Student: The target is a DUF86 domain-containing protein, and the site combines a hydrophobic patch, nearby acidic side chains and a stretch near the C-terminus.

The target sequence: MYFVNREKIEEILTYMEKILDEYSKSSFQSFTDQLVLERLTHISIEAIIDVGNMMIDGFIMRDPGSYEDIIDILTDEKVLPEEEEEGYKQLISLRKMIVQHYTAVEHNTIREIWNLQIKTIQKFPERVRYYLNHELGPVSAFSNDNK

The starting minibinder, 94 residues long: SPNEFLSRIEDYTTVRQVRAAIGWFNRYILYARRRLGRAQRRLARAGGAEADRLRARIAAYQRIIAEFIRRRGYFQRKLARLLAAGFTEDDDAQ

The predicted pose of the binder on its target:
Amino acid sequence: MYFVNREKIEEILTYMEKILDEYSKSSFQSFTDQLVLERLTHISIEAIIDVGNMMIDGFIMRDPGSYEDIIDILTDEKVLPEEEEEGYKQLISLRKMIVQHYTAVEHNTIREIWNLQIKTIQKFPERVRYYLNHELGPVSAFSNDNK
Amino acid sequence: SPNEFLSRIEDYTTVRQVRAAIGWFNRYILYARRRLGRAQRRLARAGGAEADRLRARIAAYQRIIAEFIRRRGYFQRKLARLLAAGFTEDDDAQ
């Protein structure tokens, strides 16, 4: 990875918000709806991981040892408040099942985690935007070019 | 945030605060040096456009490290002045 692009971060956050809006509008009862639930969940997880890694690289934070460690780093650096940490980790914990055990996905487990954590997960875009707008100092690995 | 600490030295009015800021600079210098080393090792195997991108990244990390070191120096000199003036960890110099 070389210079980190703030516009790419914003693109991912905007798409994640669209995903979260769609989740709020559906019951996910049919088999087709269950596939949609898997896709929305997977994209939300990837968005958090990808934005998290870009934040870590742009602000030159410590390197993560795992997906969950990304959340620890962002919490330690005050990107995310400590009380939200468990919610992000619970969502990320679904990744292995959705990606690797895709013939035996436990959709009730996915729905339960969303029900518990949707209000937390919905805050991720605003937490990242706040940090980018108010905590970016003169020394970073973010791109300086004008777009 | 650590970048905010780097930009507002006048807000660090106690020995404890200045030591903490120096500690954050030391961490970011370490993290930037690790990234520099990885880019240098990758460049040894790269060619063409990838080598050009890696050389630009290496130059950027070198500038970042130099800037962190320079700003840490401001805080180190402030620490020395506070200690010479007899301030202790929580004494407010402002």

How do they meet?

Tutor: All structures and changes in binding here are predictions, not measurements. The binder's first helix lies across target I60, with arginines reaching target D57 and D63. Its second helix meets target Y2, F3 and V139, and its N-terminal loop lies by target E135. Each step modifies the best design so far, and its substitutions are kept only if it comes out ahead.

Student: What does W24→N/I64→F do to the binder?

Tutor: Predicted affinity decreases. In the first helix, N24 loses the tryptophan's contact with target E77. In the second, F64 keeps target I60 but trades V139 and A141 for F3 and P138 as the binder moves. Either substitution could be responsible.

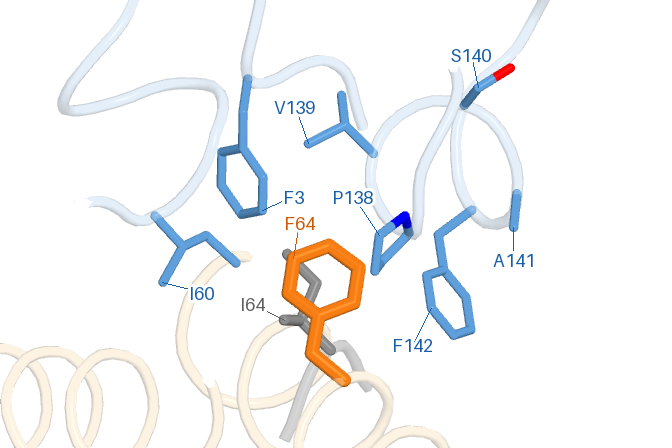
I64→F near target F3, I60 and P138, with the old side chain gray, the new one orange and target residues blue. These views use one predicted model apiece and draw its polar contacts as dashes; the text counts only contacts that most of the models share.

Student: And R57→W/E67→T?

Tutor: That comes out far behind in the prediction. These second-helix positions originally touch target Y2 and V139, respectively. The variant cannot be placed reliably, so contacts cannot explain the loss.

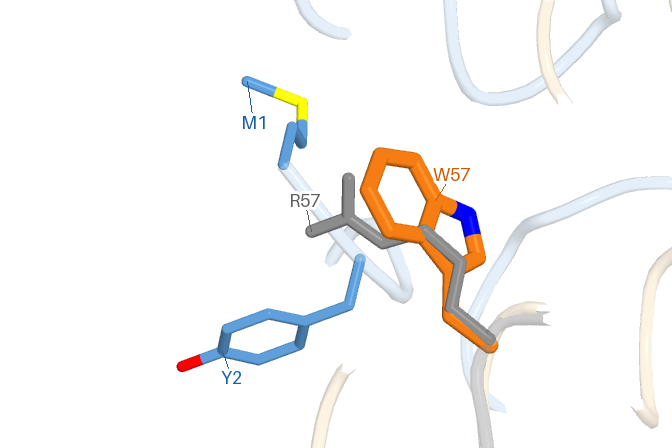
R57→W beside target M1 and Y2, with the variant overlaid on the earlier pose.

Student: What about L6→P/R8→N/R71→Y?

Tutor: Predicted affinity is about unchanged. Binder Y71 exchanges the arginine's contact with target P138 for one with F142 and a hydrogen bond to N146. In the loop, P6 grazes target F142, while position 8 stays unengaged. The binder moves, bringing its Y12 and F25 onto F142 but taking W24 off target E77, so gains may offset losses.

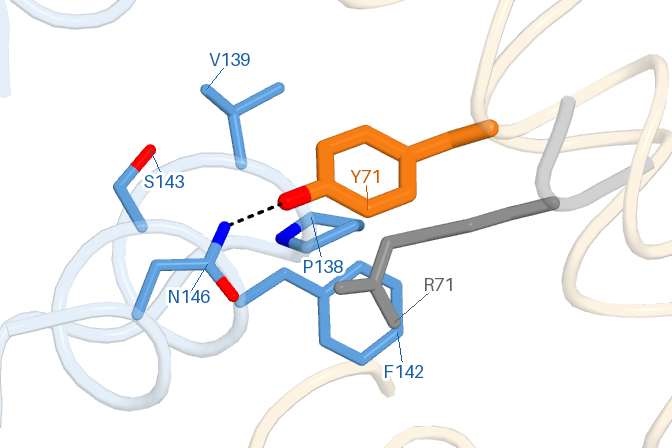
R71→Y among target P138, F142 and N146.

Student: How does E4→S/R57→I fare?

Tutor: It falls behind in the prediction. Serine removes a negative charge near target E135, which should ease repulsion, but I57 loses the arginine's contact with target Y2. That loss or the binder's accompanying repositioning may outweigh any relief.

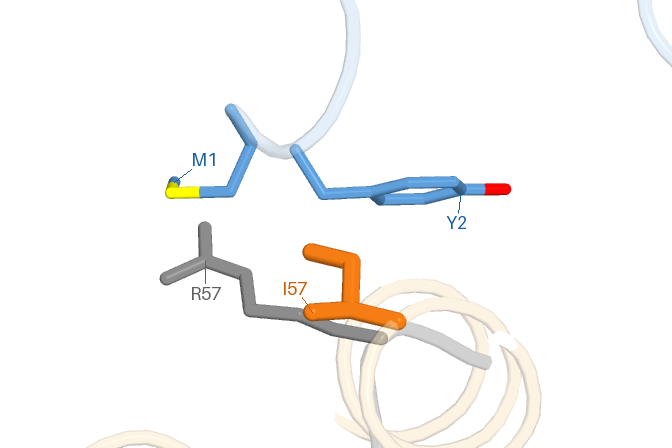
R57→I beside target M1 and Y2.

Student: What happens with Y28→F/R38→Y/R57→Y?

Tutor: Predicted affinity decreases sharply. Lacking a hydroxyl, binder F28 cannot hydrogen-bond to target E77, and it leaves I60 for V139 as the binder resettles. Y38 forfeits the salt bridge to target D63, and Y57 loses target Y2. Removing two polar links at once plausibly contributes.

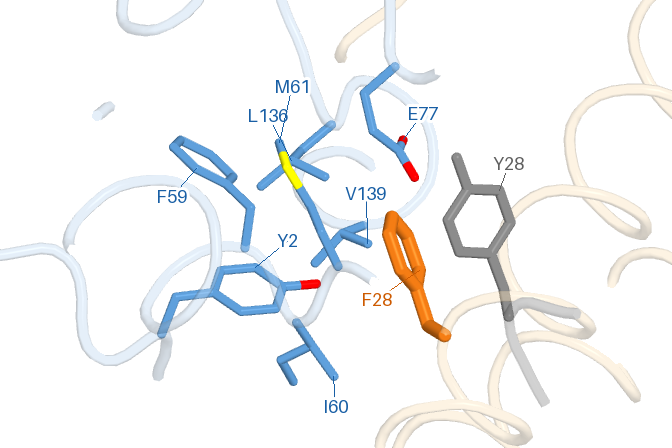
Y28→F with target I60, E77 and V139.

Student: And S1→G/R35→L/R57→Q?

Tutor: The prediction puts it far behind, with no dependable placement. The original S1 hydrogen-bonds to target E135 and R57 touches target Y2. Binder R35 does much more, forming salt bridges with target D57 and D63, hydrogen-bonding to the backbone of I56 and M61, and leaning on I60. Leucine cannot supply those polar links, making it my main suspect.

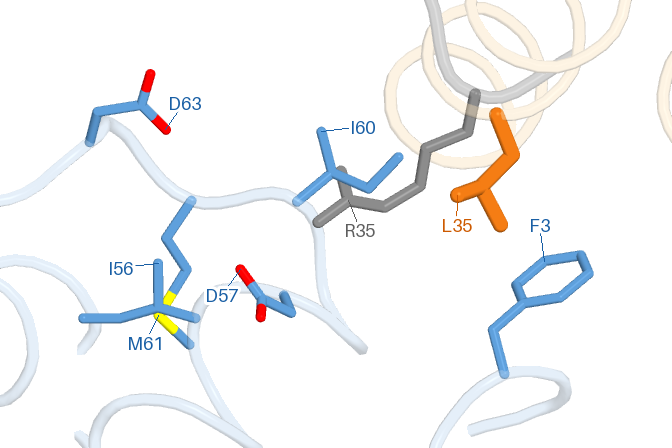
R35→L near target I56, D57, M61 and D63.

Student: What does S1→W/N3→V do?

Tutor: It comes out roughly level in the prediction. The binder's tip gives up its hydrogen bond to target E135 and its contact with G137, and W1 only brushes target D76 and E77. Those original contacts seem dispensable, though new ones with target P138 and F142 may compensate as the binder moves.

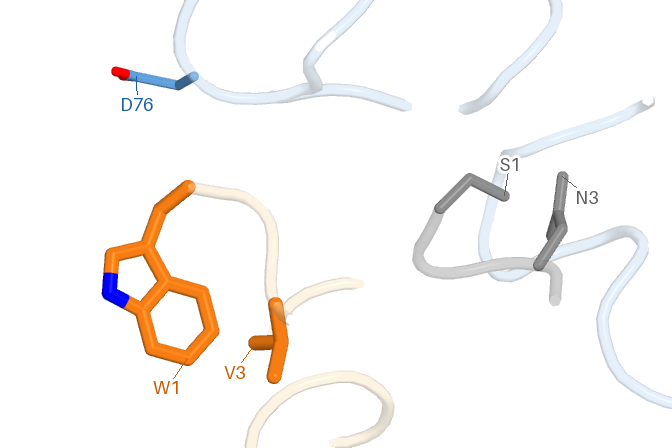
S1→W/N3→V near target D76, with the old binder overlaid on the new pose.

Student: How about L6→P/F25→L/Y28→R?

Tutor: Predicted affinity increases, making this the best design so far. Where tyrosine offered target E77 a hydrogen bond, R28 forms a salt bridge. It also hydrogen-bonds to the backbone of target F59 and I60 and lies along I60 and M61. Arginine's long stem and charged tip seem well suited to a hydrophobic patch edged with oxygens.

Binder P6 and L25 touch the target only lightly, but the binder shifts, setting its F5 against target G137 and P138 and its I9 against A141. The credit cannot be divided here, and all three substitutions carry forward.

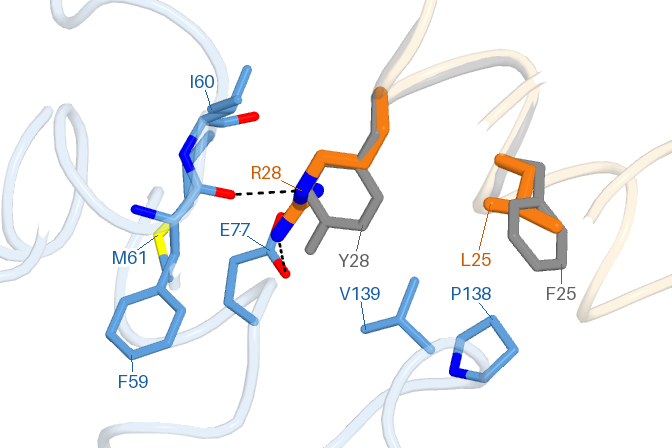
Y28→R/F25→L with target F59, I60, E77 and P138, the old binder overlaid on the new pose.

Student: From there, what does I9→N/R35→S/Y74→W give?

Tutor: A decrease in predicted affinity. Serine is too short to reproduce R35's network around target D57 and D63. Polar N9 leaves target A141 and F142, and W74 in the second helix loses F142 as well, so the damage may be shared.

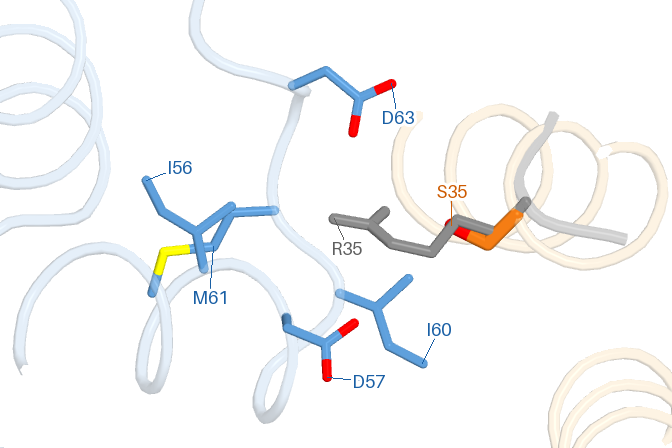
R35→S near target D57, I60 and D63.

Student: And F5→Y/P6→Q/Y31→D?

Tutor: That step comes out behind in the prediction. Binder Y31 covers target I60, M61 and R62, whereas aspartate reaches only R62, probably leaving hydrophobic surface exposed. In the loop, Y5 keeps target P138 but loses G137, and position 6 remains peripheral.

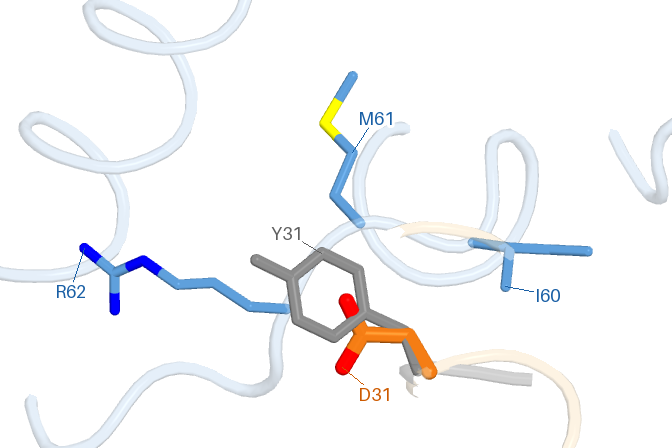
Y31→D beside target I60, M61 and R62.

Student: What about Y12→I/F68→H?

Tutor: Predicted affinity hardly moves. Binder H68 hydrogen-bonds to target Y2, replacing phenylalanine's nonpolar contacts with Y2 and V139. I12 makes only glancing contacts, where tyrosine rested on target P138 and A141. Binder W24 and L25 gain target F142, perhaps balancing the losses.

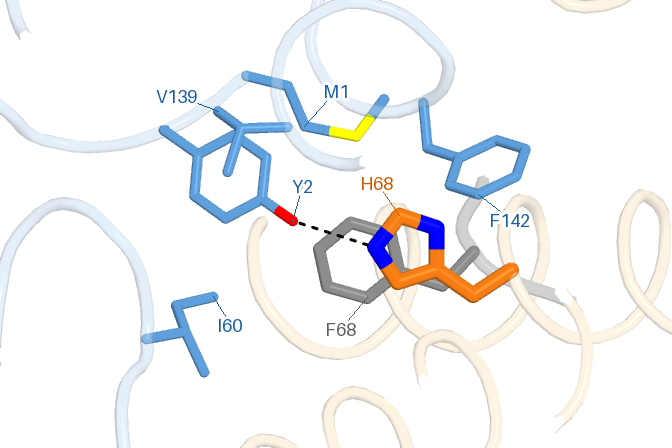
F68→H with target Y2, V139 and F142.

Student: How does A32→V/R35→T/R71→F do?

Tutor: It lands far behind in the prediction. V32 fits more closely against target I60, but T35 loses the arginine's whole network. F71 still touches target V139 and F142, without the hydrogen bond to V139's backbone. Extra hydrophobic contact apparently cannot repay these polar losses.

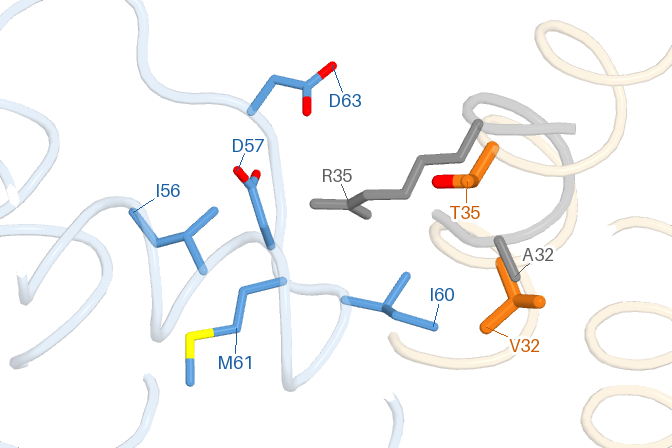
R35→T/A32→V near target D57, I60 and D63.

Student: And I9→L/R57→Q?

Tutor: The prediction is essentially a tie. Leucine covers target A141 and F142 as isoleucine does. Q57 drops the arginine's contact, now with target F3, so binder R57 looks dispensable in this design. The earlier losses involving it all included other substitutions.

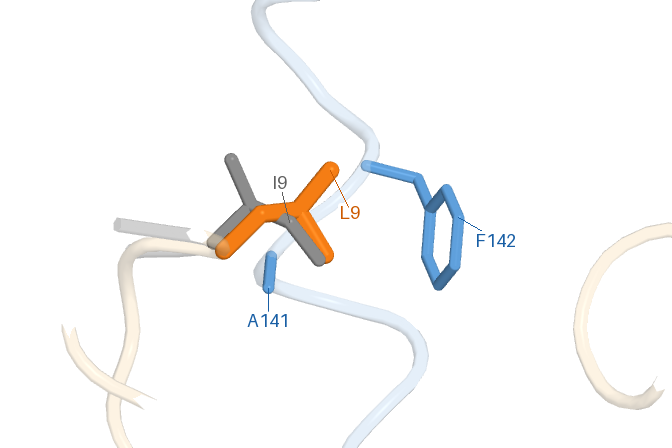
I9→L against target A141 and F142.

Student: What happens with S7→I/R28→Y?

Tutor: Predicted affinity decreases. The restored tyrosine hydrogen-bonds to target E77, but the salt bridge and the backbone bonds to target F59 and I60 disappear, and the binder moves. Position 7 skims target S140 and A141 either way, which points to R28 as important without quite isolating it.

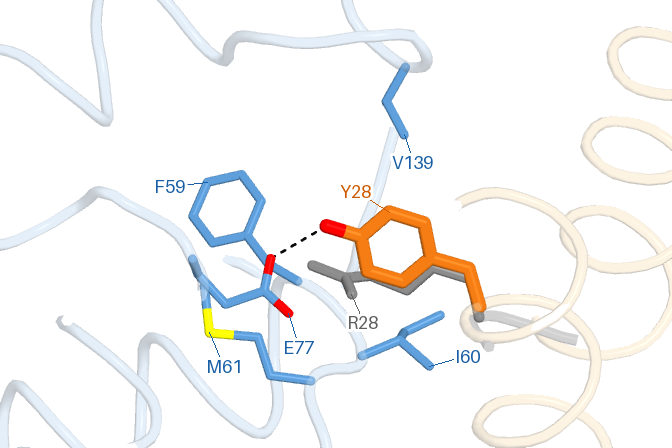
R28→Y among target F59, I60, E77 and V139.

Student: What about F5→W/R35→Y/R38→G?

Tutor: It comes out behind in the prediction. W5 preserves the contacts with target G137 and P138, and Y35 retains target I60 and a hydrogen bond to M61's backbone. However, the salt bridges from both binder arginines to the target's D57 and D63 patch are gone, which is the likely cost.

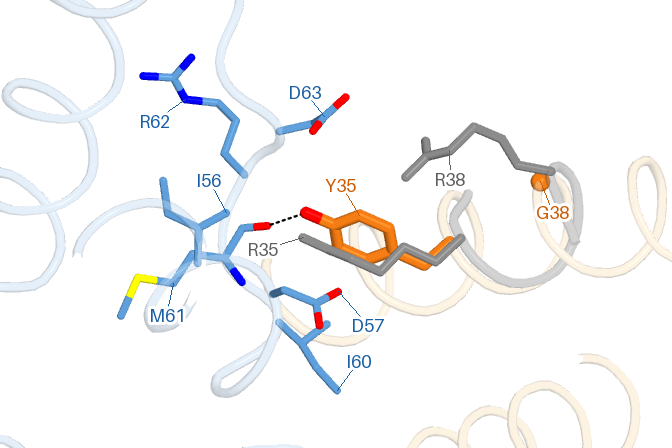
R35→Y/R38→G near target D57, M61 and D63.

Student: And Q62→R/R71→Y?

Tutor: This comes out ahead in the prediction and becomes the best design so far. Binder position 62 has no lasting contact before or after. Y71 gives up target V139 but stays against F142, a suitable partner for an aromatic ring. Meanwhile, binder S7 meets target E135, hydrogen-bonds to G137's backbone and pairs backbone to backbone with A141, although binder F5 and Y12 shed some contacts.

The gain may therefore come indirectly, through the loop. R71→Y was also part of an earlier tie, so its value may depend on its surroundings.

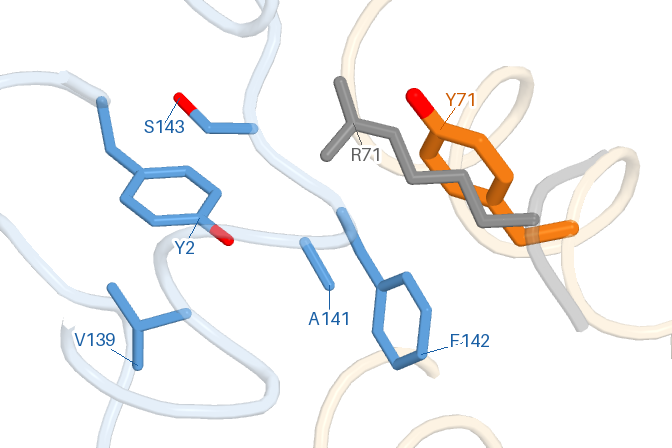
R71→Y with target V139, A141 and F142.

Student: What does F5→H/P6→L/R35→L do?

Tutor: It brings a large decrease in predicted affinity. L35 still touches target I60 but makes none of arginine's polar links. H5 leaves target P138, L6 loses proline's light contacts, and binder S7's hydrogen bonds vanish as the binder moves. Both helix and loop probably contribute.

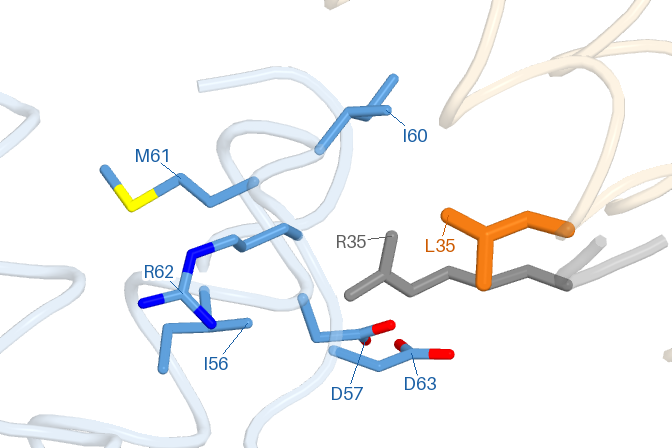
R35→L beside target D57, I60 and D63.

Student: Which design is best overall?

Tutor: The one carrying L6→P/F25→L/Y28→R/Q62→R/R71→Y. It comes out far ahead of the start in the prediction, with a confidently modelled interface.

Its sequence: SPNEFPSRIEDYTTVRQVRAAIGWLNRRILYARRRLGRAQRRLARAGGAEADRLRARIAAYRRIIAEFIRYRGYFQRKLARLLAAGFTEDDDAQ

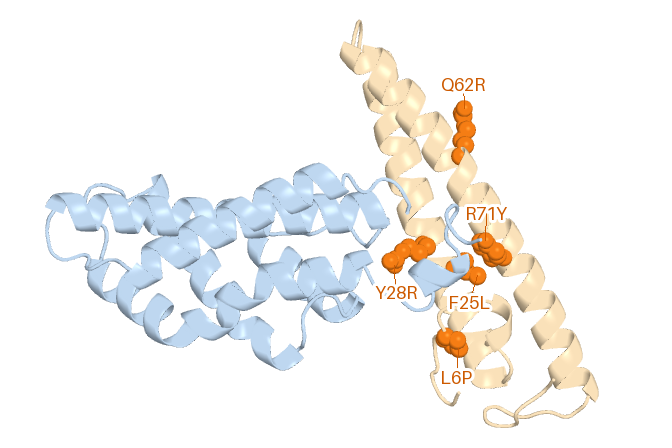
The final complex, with the target pale blue, the binder pale orange and side chains that differ from the start as orange spheres.

Student: So what does this target want from a binder?

Tutor: The predictions favor arginines at binder positions 28 and 35, each pairing with acidic side chains while hydrogen-bonding to the backbone around target I60. Binder R38 adds a salt bridge to target D63, and binder Y31 and I64 cover I60 with aromatic and aliphatic surface.

They also favor a hydrophobic cradle for target P138 through F142, built from binder F5, I9, Y12, W24, L25, Y71 and F75, with S7 hydrogen-bonding to the backbone alongside. This region seems more tolerant, accepting leucine at 9, for example.

Above all, they argue against replacing binder R35, since every step that does so falls behind. Uncharged rings at 28, aspartate at 31 and removing the charge at 38 also accompany lower predicted affinity. Because the substitutions always come in groups, each of these preferences remains an inference.